# An antibody Fv against a halobacterial DUF7344 protein

A lone tyrosine is the only aromatic residue in a largely helical site rich in acidic and polar side chains. The site belongs to a DUF7344 domain-containing protein from Halobacteria, and the sequence shown may be a single domain of it.

Target: MTTETSNAESRTGTDSLPANTIFELLLDDQRRDALQYLSGKVGAVALEDLVAQVALRDGEASGTRVDAITAGFRHNHLPKLIDAAVVRYDTDAGTVERRPEAAALDPFLQLARRYEP

Starting Fv: VH: EVQLQESGPSLVKPSQTLSLTCSVTGDSVSSGYWSWIRKFPGNKLEYMGYILSSGNTFYHPSLKSRISITRDTSKNQYYLQLNSVTTEDTATYYCASGGGIVWGAGTTVTVSS VL: DIVLTQSPATLSVTPGDSVSLSCRASQSIQDYLHWYQQKSHESPRLLIKYASERMSGIPSRFSGSGSGTDFTLSINSVETEDFGMYFCQQQASTPYTFGGGTKLEIK

Backbone model:
Amino acid sequence: MTTETSNAESRTGTDSLPANTIFELLLDDQRRDALQYLSGKVGAVALEDLVAQVALRDGEASGTRVDAITAGFRHNHLPKLIDAAVVRYDTDAGTVERRPEAAALDPFLQLARRYEP
Amino acid sequence: EVQLQESGPSLVKPSQTLSLTCSVTGDSVSSGYWSWIRKFPGNKLEYMGYILSSGNTFYHPSLKSRISITRDTSKNQYYLQLNSVTTEDTATYYCASGGGIVWGAGTTVTVSS
Amino acid sequence: DIVLTQSPATLSVTPGDSVSLSCRASQSIQDYLHWYQQKSHESPRLLIKYASERMSGIPSRFSGSGSGTDFTLSINSVETEDFGMYFCQQQASTPYTFGGGTKLEIK
Repeated sequence: MTTETSNAESRTGTDSLPANTIFELLLDDQRRDALQYLSGKVGAVALEDLVAQVALRDGEASGTRVDAITAGFRHNHLPKLIDAAVVRYDTDAGTVERRPEAAALDPFLQLARRYEP
Repeated sequence: EVQLQESGPSLVKPSQTLSLTCSVTGDSVSSGYWSWIRKFPGNKLEYMGYILSSGNTFYHPSLKSRISITRDTSKNQYYLQLNSVTTEDTATYYCASGGGIVWGAGTTVTVSS
Repeated sequence: DIVLTQSPATLSVTPGDSVSLSCRASQSIQDYLHWYQQKSHESPRLLIKYASERMSGIPSRFSGSGSGTDFTLSINSVETEDFGMYFCQQQASTPYTFGGGTKLEIK
């Protein structure tokens, strides 16, 4: 359907991430925890540091739990975040850095925290 | 249940190297991350650094030239080495899982002539 | 480095009193603030993670609140086993740092 009214909020804001992309990224607790951690950082962080904080927030961070979360990030979460262009990953350094486009997520992350236990 | 136990000398002379061992039971040092933290006289705590499951380390910038954290996965132990100690390194040294989830009992090290 | 300033340095109270301990960060640390208890001759114990999440086995009289730069640990109806040192720690940015501590002592 042709309509100039489609998604006016996306067009009038300074941020360009589609709403469905935002919600898909934020459906997973561990992706939200990772994005929150990265939002407070200047520059890149080691993936292992990021996962350590996600694991601590999720539970008591046993070594087995940390390993499972690491695998989930390497195989699922990190690819989704890279594909959405909200983070960059340096495979040589093993580091993750938040891209400027991720700022569009910040209001949603702040709101989601009000509803977390 | 994760348990940590520090071992090593209680007295070290200035300019020598302080070497401590943390023995871990109930979890593997090859998973997660493992820290060294010290408490000075007067109740001041300092986070010295940690070793990650990858073997990569983080060190407090003030210690970076003197500190080494290593591990032996076959013994399920990790280690602190602090070179060129001074009396200002006198403290109780703790090993800890993660950023401080479970702590060892602590070992007091005095640096004195 | 992020500086954490704890106040007061000492709280003198009677068992049964309710108290609040303050931790202020030199810059925003979001909710990456943890609280530890250390009794005499014991190792520190993690009480509260992420400003408000009580660790398993910690009595419900302990609670934490705050976000950003201002954080509070509250103890409702202090018991005799609660006397000791309390430290806050930030893990928002390396190097991770601790506050100077608050001593909770019997009046």

Nothing here has been assayed: all structures and effects on binding are model predictions. HC and LC mark the binder's heavy and light chains, each numbered sequentially, and residues without a prefix belong to the target.

Initially the light chain lies against the tyrosine, Y37, and against Q53, L56 and R57, while the heavy chain meets the acids E48, D49 and D67. Each variant is made from, and compared with, the working design, meaning the best so far.

1. Per the model, binding after LC Y32F/K49H moves downward from that of the starting design. LC Y32, in CDR-L1, packs against Y37 and Q53 and hydrogen-bonds to the Y37 backbone, while the framework residue LC K49 bonds to the backbone of L56 and G59. Phenylalanine lacks the hydroxyl and histidine lacks lysine's reach, so either could cost hydrogen bonds. The variant has no reliable pose, and both changes are dropped.

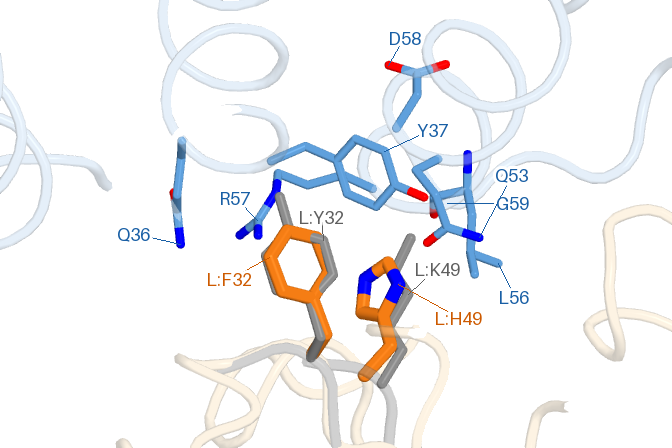
LC Y32F/K49H near target Y37, Q53, L56 and G59, with old side chains in gray, new ones in orange and target residues in blue. Only one of the repeated predictions is pictured each time, with dashes for its possible hydrogen bonds; the description keeps to bonds found in a majority of the models.

2. Binding with LC K49L is predicted to worsen sharply. Leucine has no side-chain donor to offer the backbone of L56 and G59, and the model again cannot place the Fv with confidence. Lysine stays, probably valuable because its long, charged side chain reaches carbonyls where the target's helix ends.

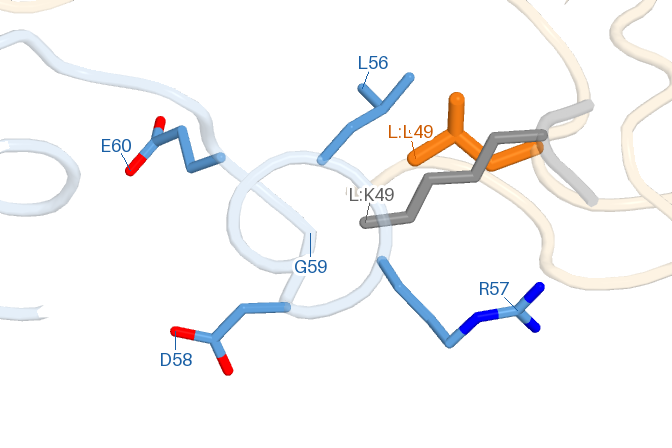
LC K49L beside target L56, R57 and G59.

3. Once LC Y32P/Y50S is in the sequence, predicted affinity is far lower. LC Y50, in CDR-L2, lies against L56 and R57 and hydrogen-bonds to Q53 and the backbone of Q53 and R57. The variant removes both this ring and the one against Y37, and proline may also distort CDR-L1. No dependable pose emerges to apportion the loss, and both tyrosines stay.

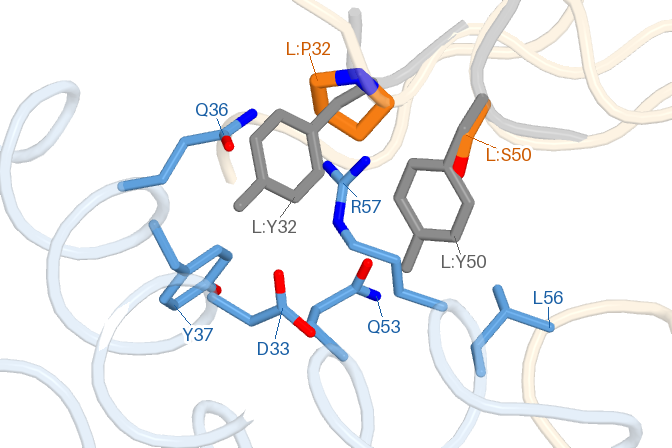
LC Y32P/Y50S laid onto the earlier pose, near target Y37, Q53, L56 and R57.

4. Per the model, binding after HC S31R/N56Y moves upward. In CDR-H1, arginine keeps serine's contact with G63 and trades a hydrogen bond to D67 for packing and a hydrogen bond at T64. In CDR-H2, an asparagine that only grazes E48 becomes a tyrosine that covers A46, E48 and D49 and bonds to D49. A ring tipped with a donor plausibly suits this acidic surface, but the changes arrive together and share the credit. Both enter the working design.

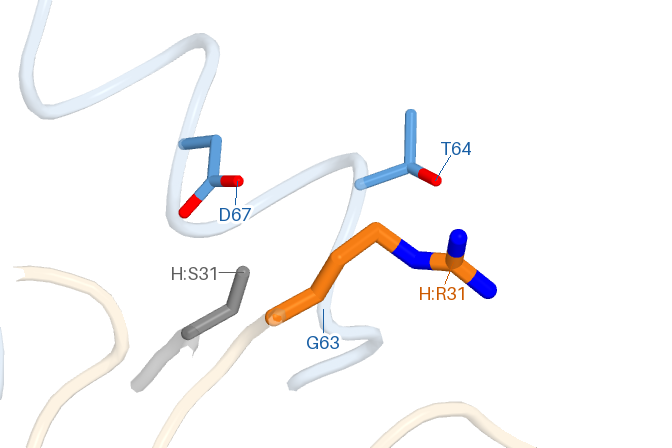
HC S31R beside target G63, T64 and D67.

5. Binding with HC S54T/Y56W is predicted to worsen greatly. HC S54 hydrogen-bonds to E48, and threonine retains a hydroxyl while adding a methyl. Tryptophan is bulkier than HC Y56 and lacks the hydroxyl suited to D49. Crowding or a lost bond could be responsible, but the pose is too uncertain to tell, and neither change is kept.

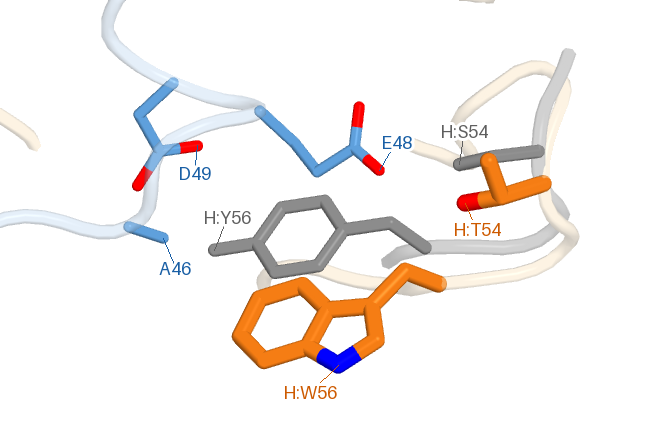
HC S54T/Y56W laid onto the earlier pose, near target A46, E48 and D49.

6. Once HC F58K is in the sequence, predicted affinity is higher. This CDR-H2 phenylalanine hardly reaches D49, whereas lysine packs against it and forms a salt bridge. The gain probably comes from giving a carboxylate a complementary charge in place of a nonpolar ring. The lysine is carried forward.

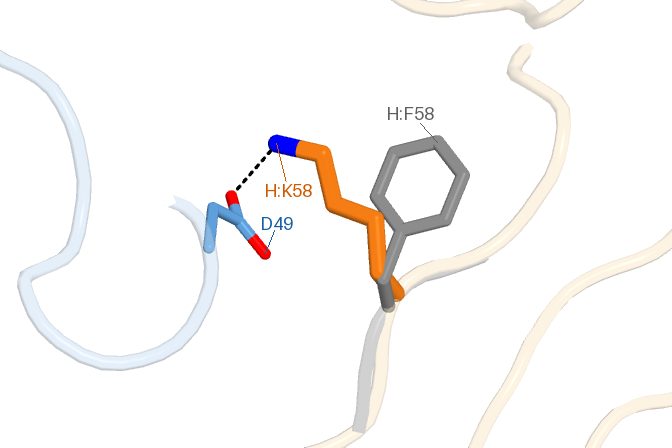
HC F58K beside target D49.

7. Per the model, binding after HC L52H moves upward from that of the working design. Histidine keeps leucine's packing against E48 and extends to T70. Nearby, the HC G32 backbone gains a hydrogen bond to D67, HC Y33 packs against V66, and HC Y50 bonds to the E48 backbone. A flat, polar ring seems to seat the heavy chain better on this polar surface, and it is retained.

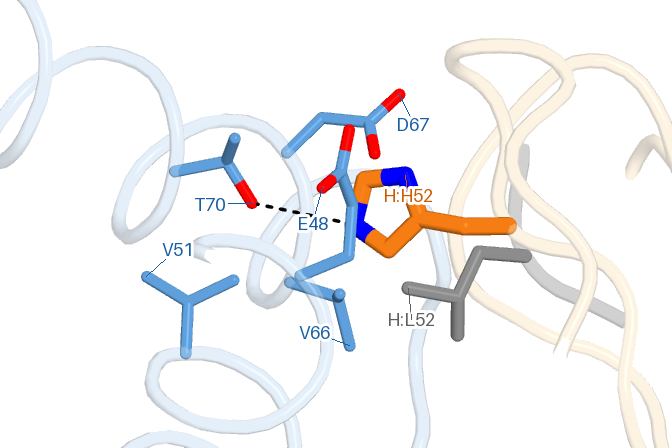
HC L52H among target E48, V66, D67 and T70.

8. Binding with HC Y56F/LC D31A is predicted to worsen markedly. Phenylalanine still packs against A46 and E48 but loses D49. In CDR-L1, alanine gives up the aspartate's hydrogen bond to Q36 and salt bridge with R57. Contacts also shift elsewhere, with HC D27 and HC Y33 losing bonds to the target backbone. Both changes strip away polar groups that have partners, so either may drive the loss, and both are discarded.

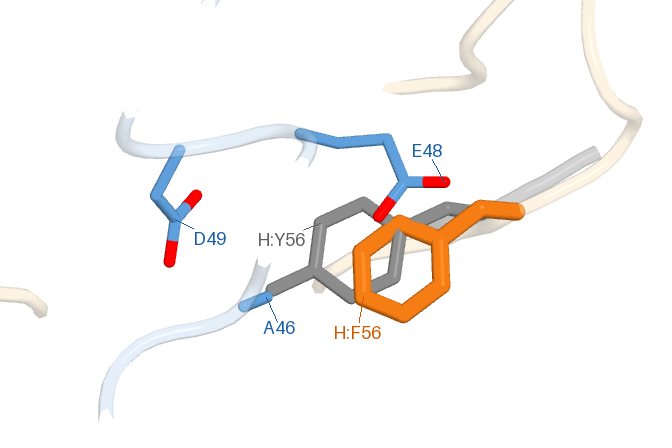
HC Y56F beside target A46, E48 and D49.

9. Once HC G98H is in the sequence, predicted affinity is essentially unchanged. The CDR-H3 glycine only brushes L56, while histidine packs against A61, S62 and V66 and bonds to the G63 backbone. LC D31 also gains a salt bridge with R113, although HC K58 stops packing against D49. The added contacts bring no clear benefit, so glycine stays.

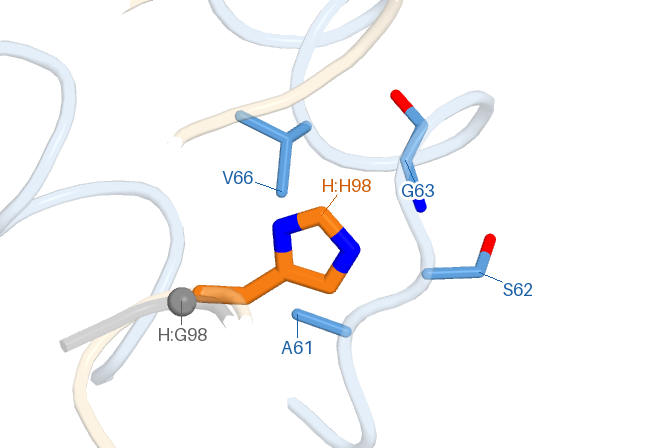
HC G98H among target A61, S62, G63 and V66.

10. Per the model, binding after HC R31S moves neither up nor down. Serine keeps the contact with G63 but loses those with T64 and D67, while HC G32 gains a backbone bond to G63. Arginine remains in the working design, yet appears dispensable. This suggests that HC N56Y supplies most of the gain in variant 4, though the surroundings have since changed.

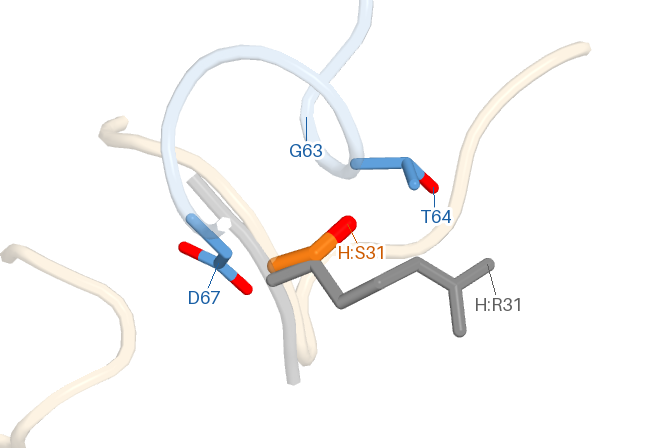
HC R31S beside target G63, T64 and D67.

11. Binding with HC R31Y/S53K is predicted to worsen steeply. Tyrosine packs against G63, T64 and D67 as arginine does, without the hydrogen bond to T64. In CDR-H2, lysine replaces serine's hydrogen bond to D67 with packing and a salt bridge, while HC Y50 loses its bonds to the backbone of E48 and D49. The larger side chain may push that loop out of register despite the favorable charge, but neither change is tested alone. Both are dropped.

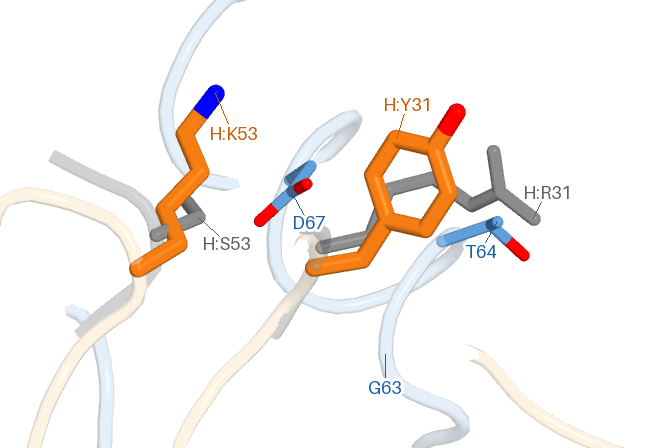
HC R31Y/S53K near target G63, T64 and D67.

12. Once HC R31Q is in the sequence, predicted affinity stays about the same. Glutamine preserves the packing against G63, T64 and D67 but loses the hydrogen bond to T64, and HC G32 again bonds to the G63 backbone. As with serine, the positive charge seems unnecessary here. The working design is unchanged.

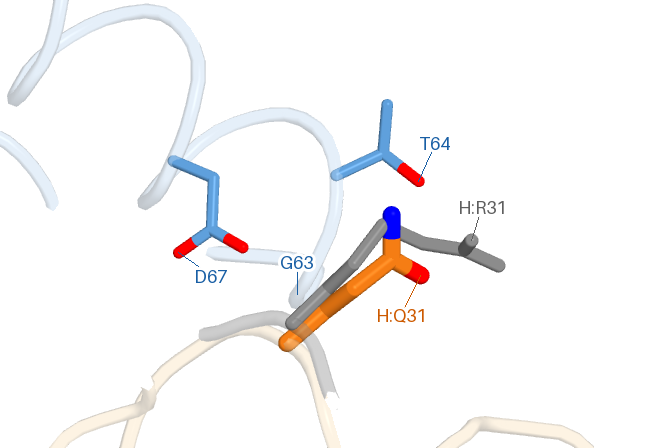
HC R31Q beside target G63, T64 and D67.

13. Per the model, binding after HC S54T stays level with that of the working design. Threonine keeps the hydrogen bond to E48 and adds packing against it, so either small hydroxyl residue appears to serve. Serine stays. This tolerance points to HC Y56W as the likelier cause of the loss in variant 5, albeit in an earlier background.

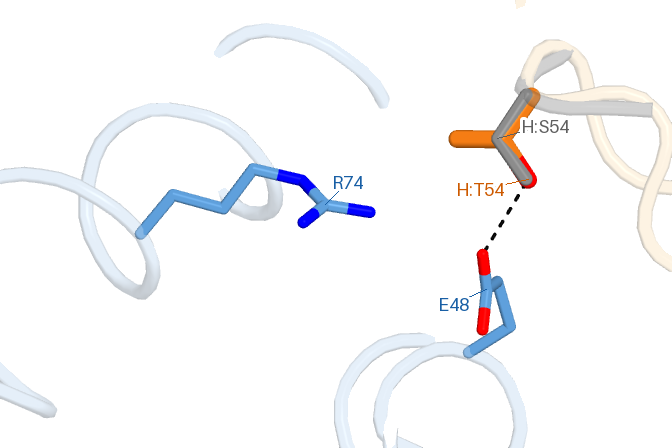
HC S54T near target E48 and R74.

14. Binding with LC Q91L is predicted to worsen. The CDR-L3 glutamine hydrogen-bonds to Q53, whereas leucine can do so only through its backbone. Placing a nonpolar side chain beside the target's amide probably sacrifices a useful polar pairing, and glutamine is retained.

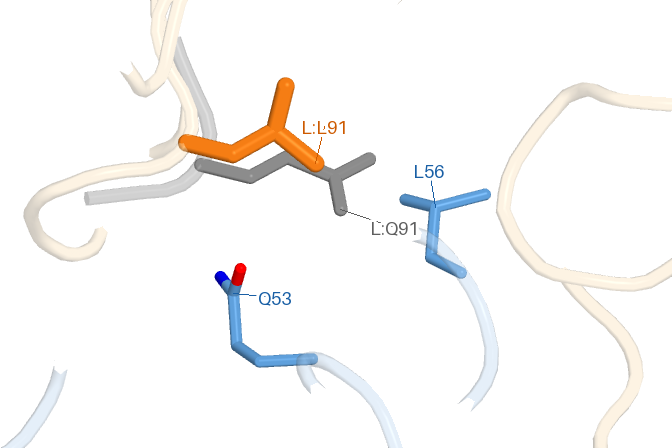
LC Q91L beside target Q53 and L56.

15. Once LC Y50G is in the sequence, predicted affinity is lower. Glycine merely skims R57, forfeiting the tyrosine's packing and hydrogen bonds along Q53, L56 and R57. LC Y32 also loses its packing against Q53, and LC K49 its bond to the L56 backbone, which new contacts elsewhere do not offset. The tyrosine appears to support its neighbors as well as grip the helix, and it stays.

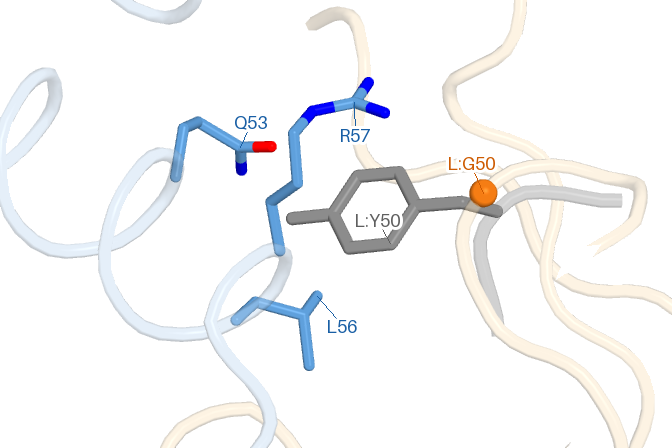
LC Y50G beside target Q53, L56 and R57.

16. Per the model, binding after HC R31S/LC Q91R moves far downward. The Fv adopts a different pose, in which HC S31 has no stable contact and LC R91 leaves Q53, bonding instead to R57 through its own backbone and to the backbone of P117. Since HC R31S alone is neutral, the new arginine is the likely cause, perhaps because it is too long or too charged for the glutamine's place. Neither change is kept.

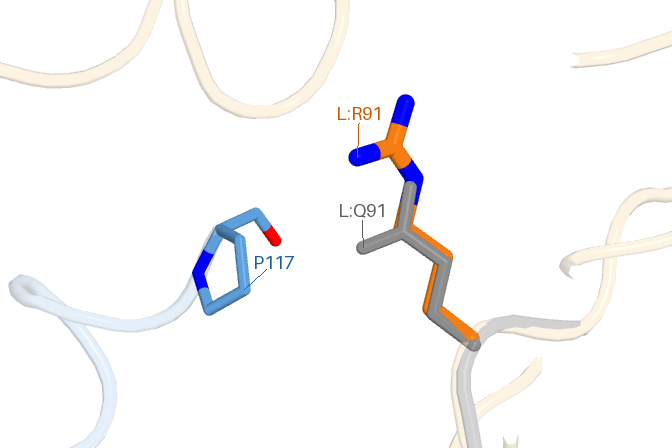
LC Q91R with target P117, the old binder laid onto the new pose.

The best design overall is variant 7, which carries HC S31R/L52H/N56Y/F58K and the original light chain. Its interface is modelled with confidence, and its predicted binding is far better than that of the starting Fv.

Final Fv: VH: EVQLQESGPSLVKPSQTLSLTCSVTGDSVSRGYWSWIRKFPGNKLEYMGYIHSSGYTKYHPSLKSRISITRDTSKNQYYLQLNSVTTEDTATYYCASGGGIVWGAGTTVTVSS VL: DIVLTQSPATLSVTPGDSVSLSCRASQSIQDYLHWYQQKSHESPRLLIKYASERMSGIPSRFSGSGSGTDFTLSINSVETEDFGMYFCQQQASTPYTFGGGTKLEIK

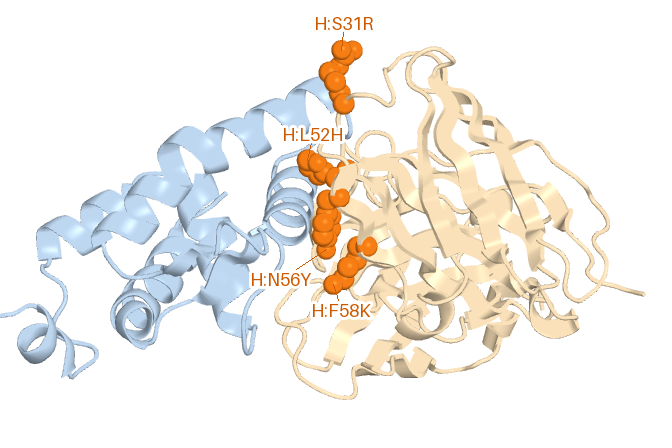
The whole final complex, with the target in pale blue, the binder in pale orange and side chains that differ from the start as orange spheres.

Against this target, the predictions favor polar and cationic partners for the acidic patch at E48 and D49: histidine at HC 52, a small hydroxyl residue at HC 54, tyrosine at HC 56 and lysine at HC 58. Along the stretch from Q53 to G59, they favor lysine at LC 49 to reach the backbone, tyrosine at LC 50 to pack and hydrogen-bond, and glutamine at LC 91 to pair with Q53. LC Y32 against Y37, LC D31 against R57 and HC S53 against D67 also seem worth keeping, though the evidence comes only from paired changes.

There is latitude at HC 31, which accepts serine, glutamine or arginine, and at HC 98, which accepts glycine or histidine. The predictions weigh against replacing hydrogen-bonding side chains with nonpolar ones, removing the light-chain tyrosine rings and, more tentatively, adding bulk at HC 53, HC 56 or LC 91. A new salt bridge appears to help only when the surrounding contacts survive it.